# Shaping a nanobody against an acyl-CoA thioesterase

The target is an acyl-CoA thioesterase from Eubacteriales, possibly a single domain of the protein. The binding site spans a helical surface and the neighboring strands and loops.

Target sequence: MLKHKHDFEVQGYELDSFNHVNNAVYLNYLESARWNFFKDHGYLEFMMSERIYPVVIEAHIKYIRELKIFNKCTIETVWDIESNYIIANHNIRNKDTGLKVAKSTVKMALVSEEKIIQDIPENLKNKIKKTI

Starting binder, a 120-residue nanobody (VHH): QVQLQESGGGLVQAGGSLRLSCAASGSISSFNAVGWYRQAPGKQRELVAHSFLYGITLYADSVKGRFTISRDNAKNTVYLQMNSLKPEDTAVYYCNARSFSIGAPPKDYWGQGTQVTVSS

Computed backbone of the complex, before any changes:
């Protein structure tokens, strides 16, 4: 299973009226981690050339600890394949305390102009499934 | 329907700079990728740069270090800062936006193009 790390710092963006990060924003941090993985592994070029795009169809998230402005975190993502779906297993930790912040599983499908759910190309399957 | 309109093209001497703008009639934050392609006479249209979500960018090798793509979601505008221009950069530059989501086919939108001419 392919692993990836992505660091972020909570920035000055709209906080809710209680001065903490809105729950929906956690999903944005996770999406940023997935897009950085696509950049790091050449999948941006693949998407643009092959016109085959990853889209989220399911997301499950467990909120463990709240985040405040300027908290520094790391997201570890473990990538897997289940049938014709690409699975991202995300774990967010606070870098300063080492404590868990959130855990999520995101299920993605590939879409193209010709198919609503595109079969996963064999070379992509091999990259995701190659040895730990 | 989203319409894209490029501006900022023109004639510039080699080593010079230009900034292209692409104004969208709708929200560019709804697109997964926005960017620039170019086409020189007698050549195929080629990728120049794309901006994705979260500040992620993709550049053609021929423009890396010279060109910078950026976007301003509040203004629904994509910019291409072109520095150290070369005669080889002469082309019509096209704005492109792509969206892909569950439940809908992927979509491409193209602007009409703006001419950039770099004289030696």
């Amino acid at each position: 299973m392919l692993k990836h790390k992505h660091d972020f710092e909570v920035q000055g963006y709209e906080l809710d009226s209680f001065n903490h990060v809105n729950n929906a924003v956690y999903l944005n941090y996770l999406e940023s981690a997935r897009w950085n993985f696509f950049k790091d592994h050449g999948y941006l070029e693949f998407m643009m050339s092959e016109r085959i795009y990853p889209v989220v169809i399911e997301a499950h998230i467990k909120y463990i600890r709240e985040l405040k402005i300027f908290n520094k975190c790391t997201i570890e993502t473990v990538w897997d394949i289940e049938s014709n779906y690409i699975i991202a297993n995300h774990n967010i930790r606070n870098k300063d305390t080492g404590l868990k912040v959130a855990k999520s599983t995101v299920k993605m499908a590939l879409v193209s102009e010709e198919k609503i759910i595109q079969d996963i190309p064999e070379n992509l399957k091999n990259k995701i499934k190659k040895t730990i | 329907q989203v319409q894209l309109q490029e501006s900022g093209g023109g004639l510039v001497q080699a080593g010079g700079s230009l900034r292209l703008s692409c104004a969208a009639s709708g929200s560019i934050s709804s697109f997964n990728a926005v960017g620039w392609y170019r086409q020189a006479p007698g050549k195929q249209r080629e990728l120049v740069a794309h901006s994705f979500l979260y500040g992620i960018t993709l550049y053609a090798d021929s423009v890396k270090g010279r060109f910078t793509i950026s976007r301003d979601n509040a203004k629904n505008t994509v910019y291409l800062q072109m520095n150290s221009l070369k005669p080889e950069d002469t082309a019509v530059y096209y704005c492109n936006a792509r969206s892909f989501s569950i439940g809908a086919p992927p979509k491409d939108y193209w602007g009409q193009g703006t001419q950039v001419t770099v004289s030696s």

All structures here are computed, and every shift in binding is a model's judgment of a variant's interface, not a measurement. Residues are numbered sequentially along each chain, without an antibody numbering scheme.

At the start, the binder's CDR2 loop lies against the helices, where its Phe52, Tyr54 and Ile56 surround target Trp35. Binder Ala33, His50, Phe52 and Arg98 gather around target Met48, while CDR3 reaches across to target Tyr53, Val55 and Ile57. Each step modifies the incumbent, the best design so far, and is judged against it.

## CDR3 between helices and strands

Step 1 is F100G. Binder Phe100 rests against two target aromatics, Trp35 and Tyr53. The model expects binding to fall sharply, and the change is dropped. The variant cannot be placed on the target with confidence. Glycine removes the ring and loosens the backbone, either of which could unseat CDR3.

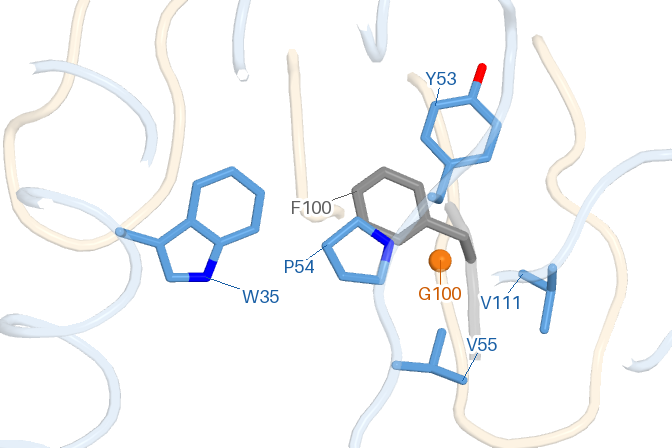
F100G laid onto the incumbent's pose, with the old side chain gray, the new residue orange, and target residues, including Trp35 and Tyr53, blue. In every panel, a dashed line is a polar contact in that particular model; the discussion ignores those that don't recur across predictions.

Step 2, F100L, replaces the same ring with a branched aliphatic side chain. The predicted effect is strongly detrimental, so Phe100 stays. Again no reliable complex emerges. Hydrophobicity alone seems insufficient, and the target's aromatics may need a broad, flat partner.

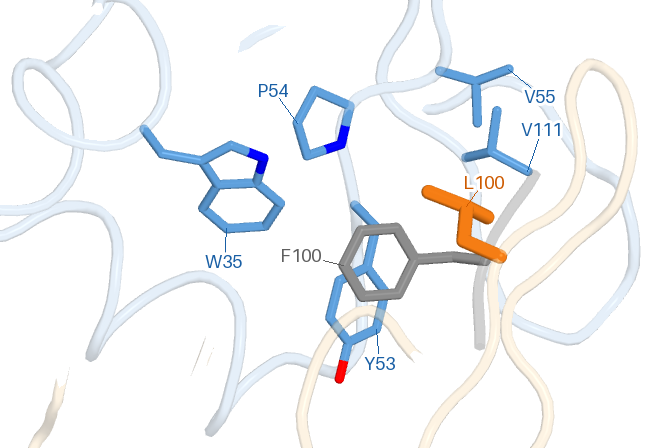
F100L beside target Trp35, Tyr53 and Val55.

Step 3 is R98W. Binder Arg98 leans on target Met48 and hydrogen-bonds to its backbone and to target Tyr53, although it sits near the target's similarly charged Arg51. The model's call is worse binding, and arginine is retained. Trp98 touches target Tyr53, but the hydrogen bonds disappear, and both this position and binder Ala33 lose target Met48. Those losses probably outweigh any relief from repulsion.

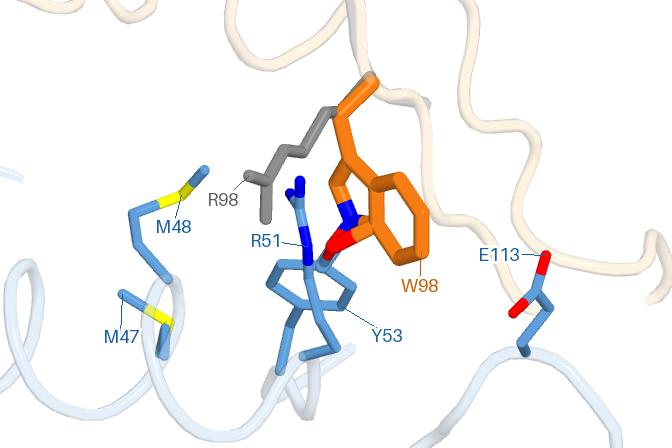
R98W near target Met48, Arg51 and Tyr53.

## CDR2 and the surroundings of target Trp35

Step 4, G55N, alters a CDR2 glycine that has no persistent contact with the target. Relative to the incumbent, the variant is predicted to be a poorer binder and is set aside. Asn55 makes no lasting contact either, so contacts do not explain the result. The loop may need a backbone shape that glycine adopts more easily.

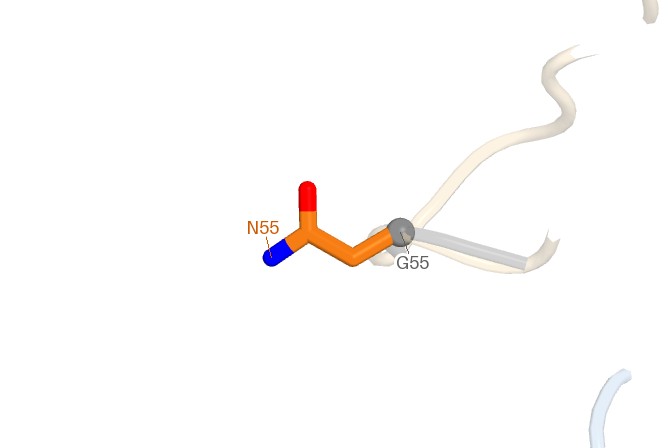
G55N, with no target residue close enough to draw.

Step 5 is F52P/L53K/D108N. Binder Phe52 sits against target Trp35, Leu44 and Met48, binder Leu53 grazes target Glu31, and binder Asp108 forms a salt bridge with target Arg51. I'd call this a heavy loser for predicted binding, and none of it is kept. The model finds no convincing placement. Removing both an aromatic ring and a charge pair is plausibly costly, but the blame cannot be assigned to one change.

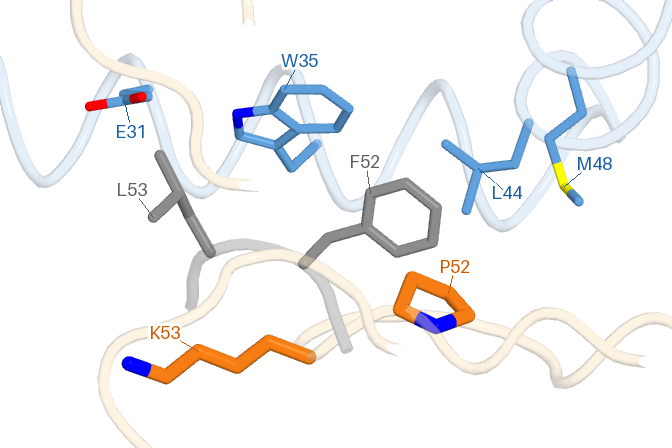
F52P and L53K with target Glu31, Trp35, Leu44 and Met48.

Step 6 is T57E, at a binder threonine that only brushes target Lys39 and Leu44. Predicted binding is, tentatively, unchanged, so the incumbent stands. Glu57 skims target Lys39 without forming a salt bridge. An opposite charge nearby apparently adds little unless the two groups actually pair.

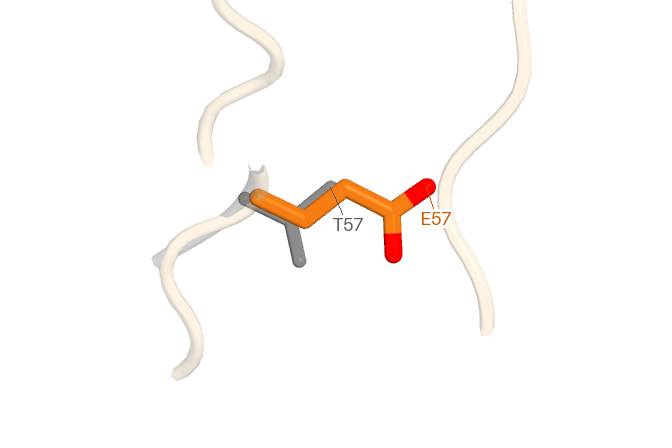
T57E in close-up, with no target residue near enough to be shown.

Step 7, F100S, puts a small polar residue where binder Phe100 meets target Trp35 and Tyr53. The model expects a steep fall in binding, and serine is rejected. No dependable binding mode is found. A hydroxyl presumably cannot replace the surface that the ring buries.

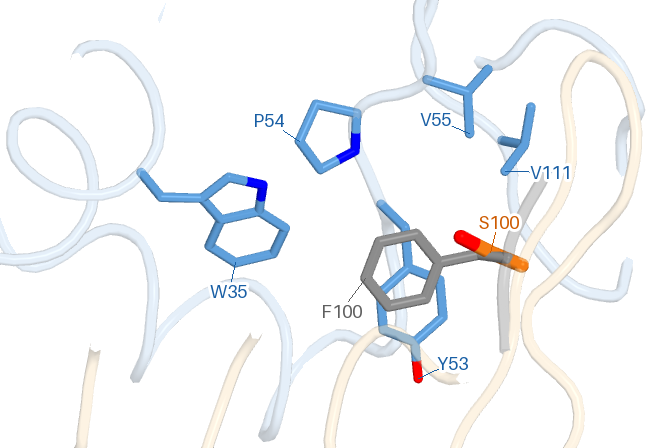
F100S superimposed on the incumbent's pose, near target Trp35, Tyr53 and Pro54.

Step 8 is L53Y. Binder Leu53 makes only glancing contact with target Glu31. The computed effect is severely detrimental, and leucine remains. With no trustworthy placement, contacts offer no explanation. Perhaps a bulky ring crowds the helix or distorts CDR2.

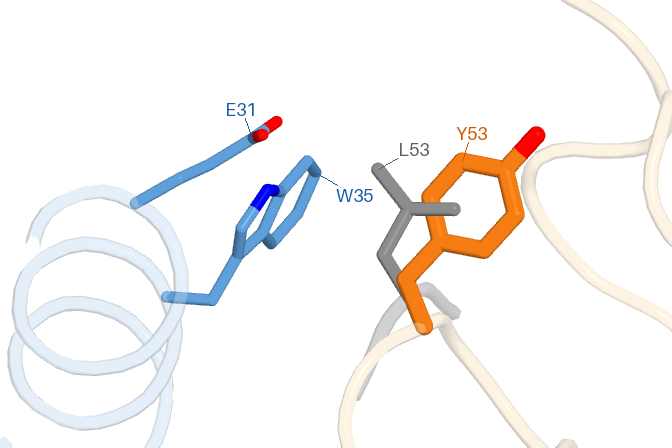
The binder's L53Y change beside target Glu31 and Trp35.

Step 9 is I56D. Binder Ile56 nestles against target Trp35, Asn36 and Lys39. The prediction is far worse binding, so isoleucine stays. The variant has no well-defined position on the target. Burying a carboxylate against tryptophan likely costs more in lost hydration and packing than the nearby lysine can repay.

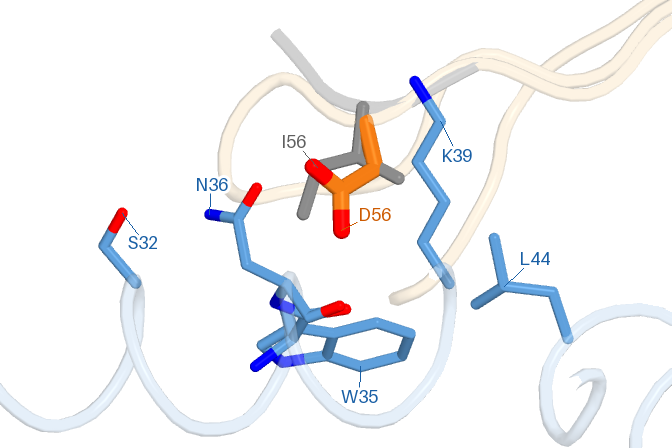
I56D laid onto the incumbent's pose among target Trp35, Asn36 and Lys39.

## The strands and the edges of the site

Step 10 is F100L/S101G/I102F. Binder Phe100 contacts target Trp35 and Tyr53, binder Ser101 grazes target Val55, and binder Ile102 covers target Val55 and Ile57. The variant is modelled as a much poorer binder than the incumbent and is discarded. It yields no reliable complex. F100L alone is enough for such a loss, so we learn little about its companions.

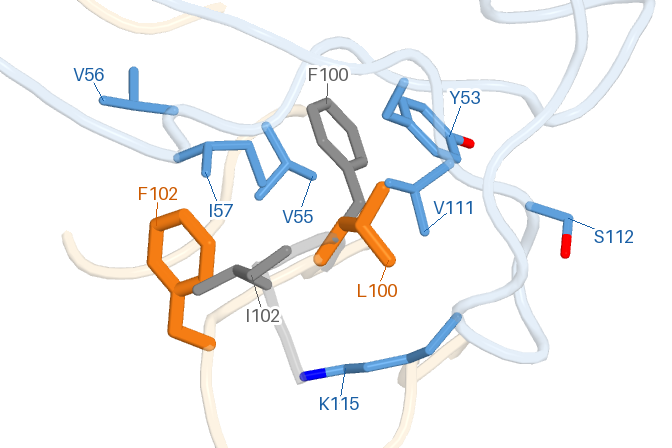
F100L and I102F facing target Tyr53, Val55 and Ile57.

Step 11, D108E, lengthens the binder acid that pairs with target Arg51. I'd call it a winner for predicted binding, and it becomes the incumbent. Glu108 keeps the salt bridge. Elsewhere, binder Thr57 gains a backbone hydrogen bond to target Lys39, and binder Arg98 now presses against target Tyr53. The extra methylene may preserve the charge pair while letting the rest of the nanobody settle more closely.

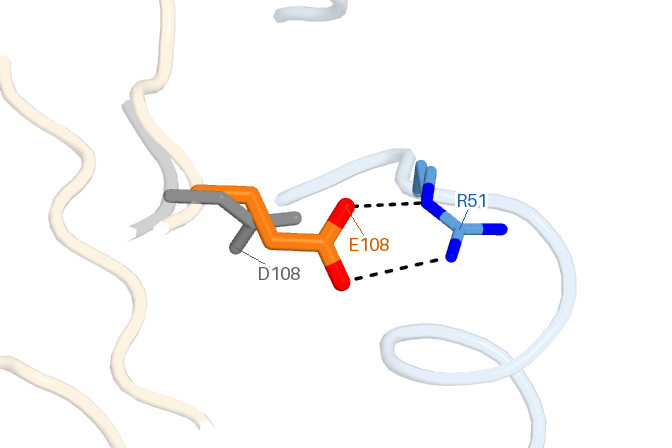
D108E opposite target Arg51.

Step 12 is Y54H/L58H/S101I. Binder Tyr54 lies along target Asn28, Glu31 and Ser32, hydrogen-bonding to the glutamate. Binder Leu58 contacts target Leu44 and Glu45, and binder Ser101 brushes target Val55. Predicted binding is, tentatively, much reduced, and the set is dropped.

His54 and Ile101 keep their predecessors' contacts, but His58 loses target Leu44. The bond from binder Thr57 to target Lys39 also goes, as does a contact between binder Pro106 and target Val111. Weaker hydrophobic packing at position 58 is a reasonable suspect, though no variant isolates it.

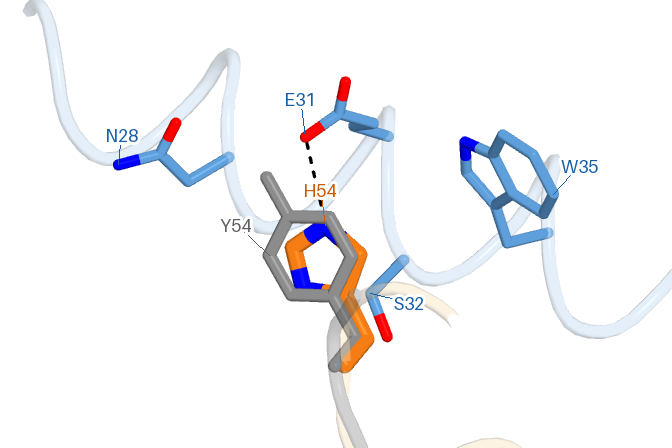
Y54H alongside target Asn28, Glu31, Ser32 and Trp35.

## CDR3 around target Tyr53 and Val55

Step 13 is F100V. In the incumbent, binder Phe100 touches target Val55 as well as Trp35 and Tyr53. Binding is expected to drop greatly, so valine is not adopted. The model cannot settle on a complex. Like glycine, leucine and serine, valine probably offers too little surface to span the target's rings.

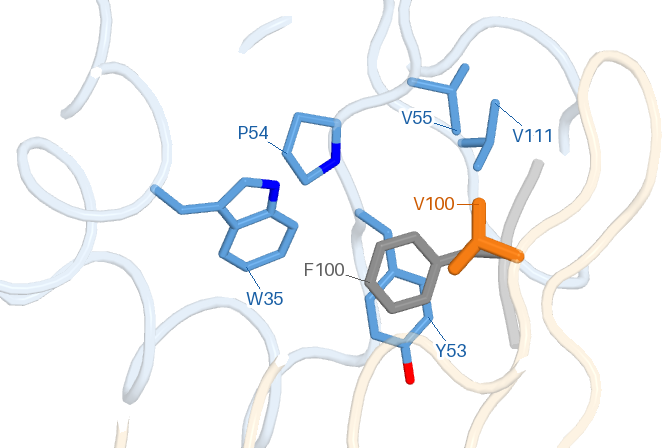
F100V overlaid on the incumbent's pose, with target Trp35, Tyr53 and Val55.

Step 14 tries R98W in the presence of Glu108. Here binder Arg98 both contacts and hydrogen-bonds to target Met48 and Tyr53. The predicted effect is strongly detrimental, and Arg98 stays.

Trp98 touches target Met48, Arg51 and Tyr53 and bonds to the tyrosine, while binder Leu47 and Tyr54 pick up target Met48 and Trp35, respectively. However, binder Ala33, Thr57 and Pro106 lose their respective links to target Met48, Lys39 and Val111. Both tryptophan variants lack the hydrogen bond to the target's Met48 backbone, which suggests that this bond helps seat the loop.

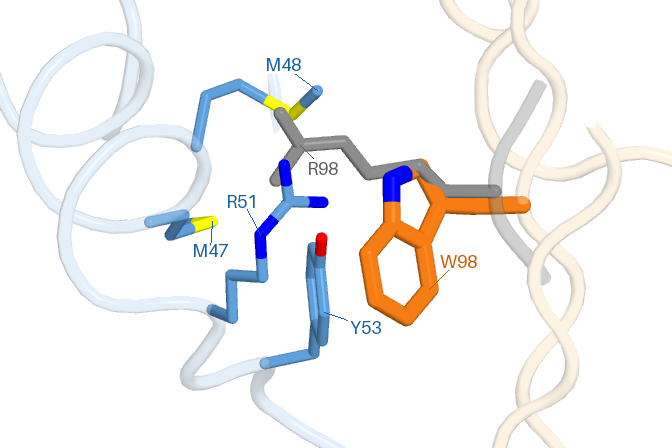
R98W among target Met47, Met48, Arg51 and Tyr53.

Step 15 is S101G alone, where binder Ser101 lightly touches target Val55. The model's call is no real difference in binding, so serine is kept. Gly101 makes the same faint contact, suggesting that the serine side chain contributes little.

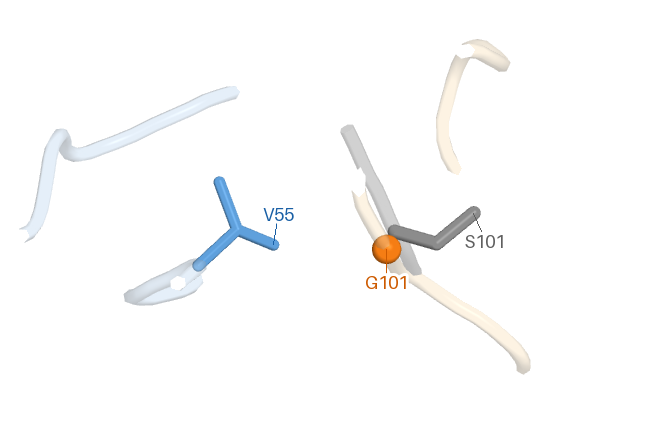
S101G next to target Val55.

## The helical face

Step 16 is T57Q. Binder Thr57 hydrogen-bonds through its backbone to target Lys39. The variant is predicted to bind about as well as the incumbent, which keeps its place. Gln57 merely brushes the lysine. Together with T57E, this implies a tolerant position whose hydrogen bond is not decisive.

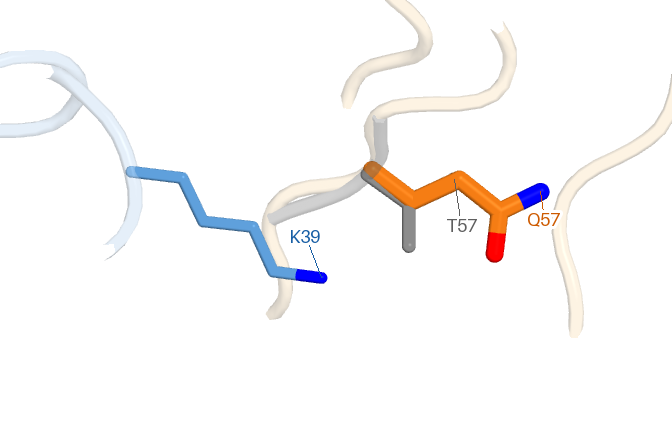
T57Q next to target Lys39.

Step 17 is L53P. In the incumbent, binder Leu53 has no consistent contact with the target. On the prediction, I'd call this a winner for binding, and it joins D108E in the new incumbent. Pro53 rests against target Trp35, and binder Tyr54 regains its contact with that ring. Proline is compact and restricts the backbone, so it may hold CDR2 in a suitable shape where a bulky tyrosine cannot.

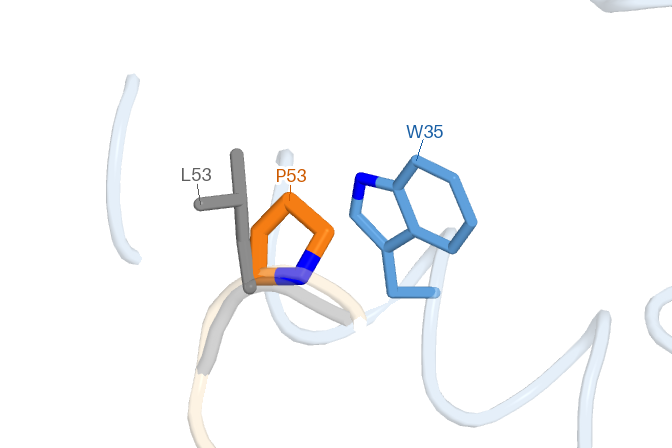
L53P beside target Trp35.

Step 18 is V34I/Y54R/F100W. Binder Val34, in CDR1, has no stable target contact. Binder Tyr54 lies against target Asn28, Glu31, Ser32 and Trp35 and bonds to the glutamate, while binder Phe100 meets target Trp35, Tyr53 and Val55. Predicted binding is, tentatively, improved, and all three changes are carried forward.

Ile34 still makes no stable contact. Arg54 keeps target Asn28, Glu31 and Ser32, leaves Trp35, and shifts its hydrogen bond to Ser32. Trp100 gives up target Val55 but holds both aromatics and hydrogen-bonds to the backbone of target Pro54. Binder Leu47 replaces Ala33 against target Met48, binder Ile56 gains target Leu44, and binder Pro106 loses target Val111. Binder Glu108 also no longer sits close to the like-charged target Glu113.

Tryptophan plausibly helps by combining a broad ring with a hydrogen-bond donor, and arginine may suit the neighborhood of target Glu31. The gain, however, can be credited only to the whole set.

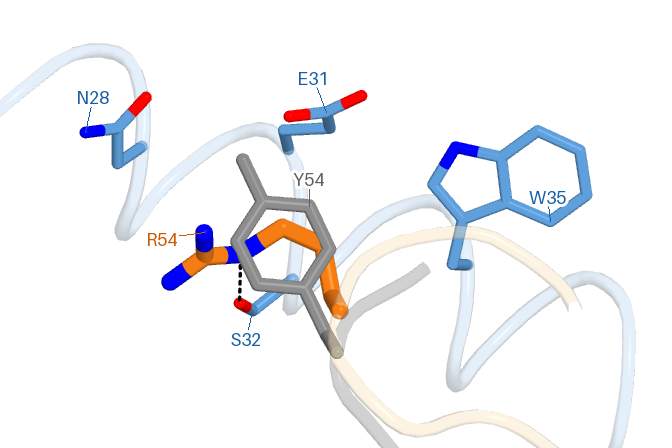
Y54R with target Asn28, Glu31, Ser32 and Trp35.

## The whole interface

The best design is V34I/L53P/Y54R/F100W/D108E. Its interface is modelled with confidence, and it is predicted to bind far better than the starting nanobody.

Final sequence: QVQLQESGGGLVQAGGSLRLSCAASGSISSFNAIGWYRQAPGKQRELVAHSFPRGITLYADSVKGRFTISRDNAKNTVYLQMNSLKPEDTAVYYCNARSWSIGAPPKEYWGQGTQVTVSS

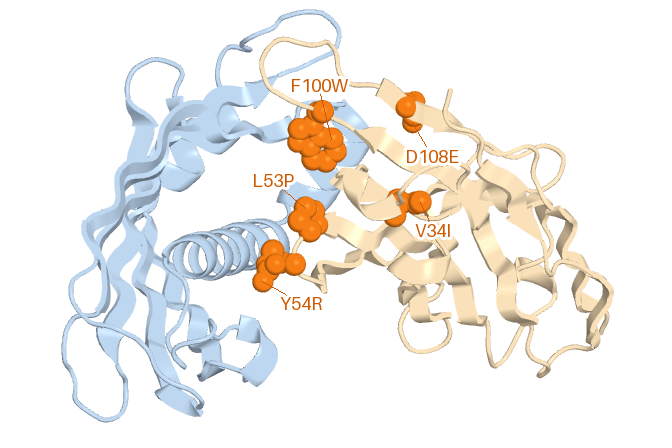
The final complex, with the target pale blue, the binder pale orange, and side chains that differ from the start as orange spheres.

The predictions favor a binder that covers target Trp35, Met48 and Tyr53 and adds well-placed polar bonds around them. In the binder's CDR3, that means a large aromatic at 100, arginine at 98 to reach the target's Met48 backbone, and glutamate at 108 to pair with target Arg51. In CDR2, they favor proline at 53, glycine at 55 and hydrophobic isoleucine at 56. Binder Phe52 and Leu58 look worth keeping, though they are tested only in combinations, just as Ile34, Arg54 and Trp100 are supported only together.

Binder positions 57 and 101 accept the single changes tried, without predicted gain. The predictions argue against small or aliphatic residues at 100, tryptophan at 98, tyrosine at 53, asparagine at 55 and an acid at 56.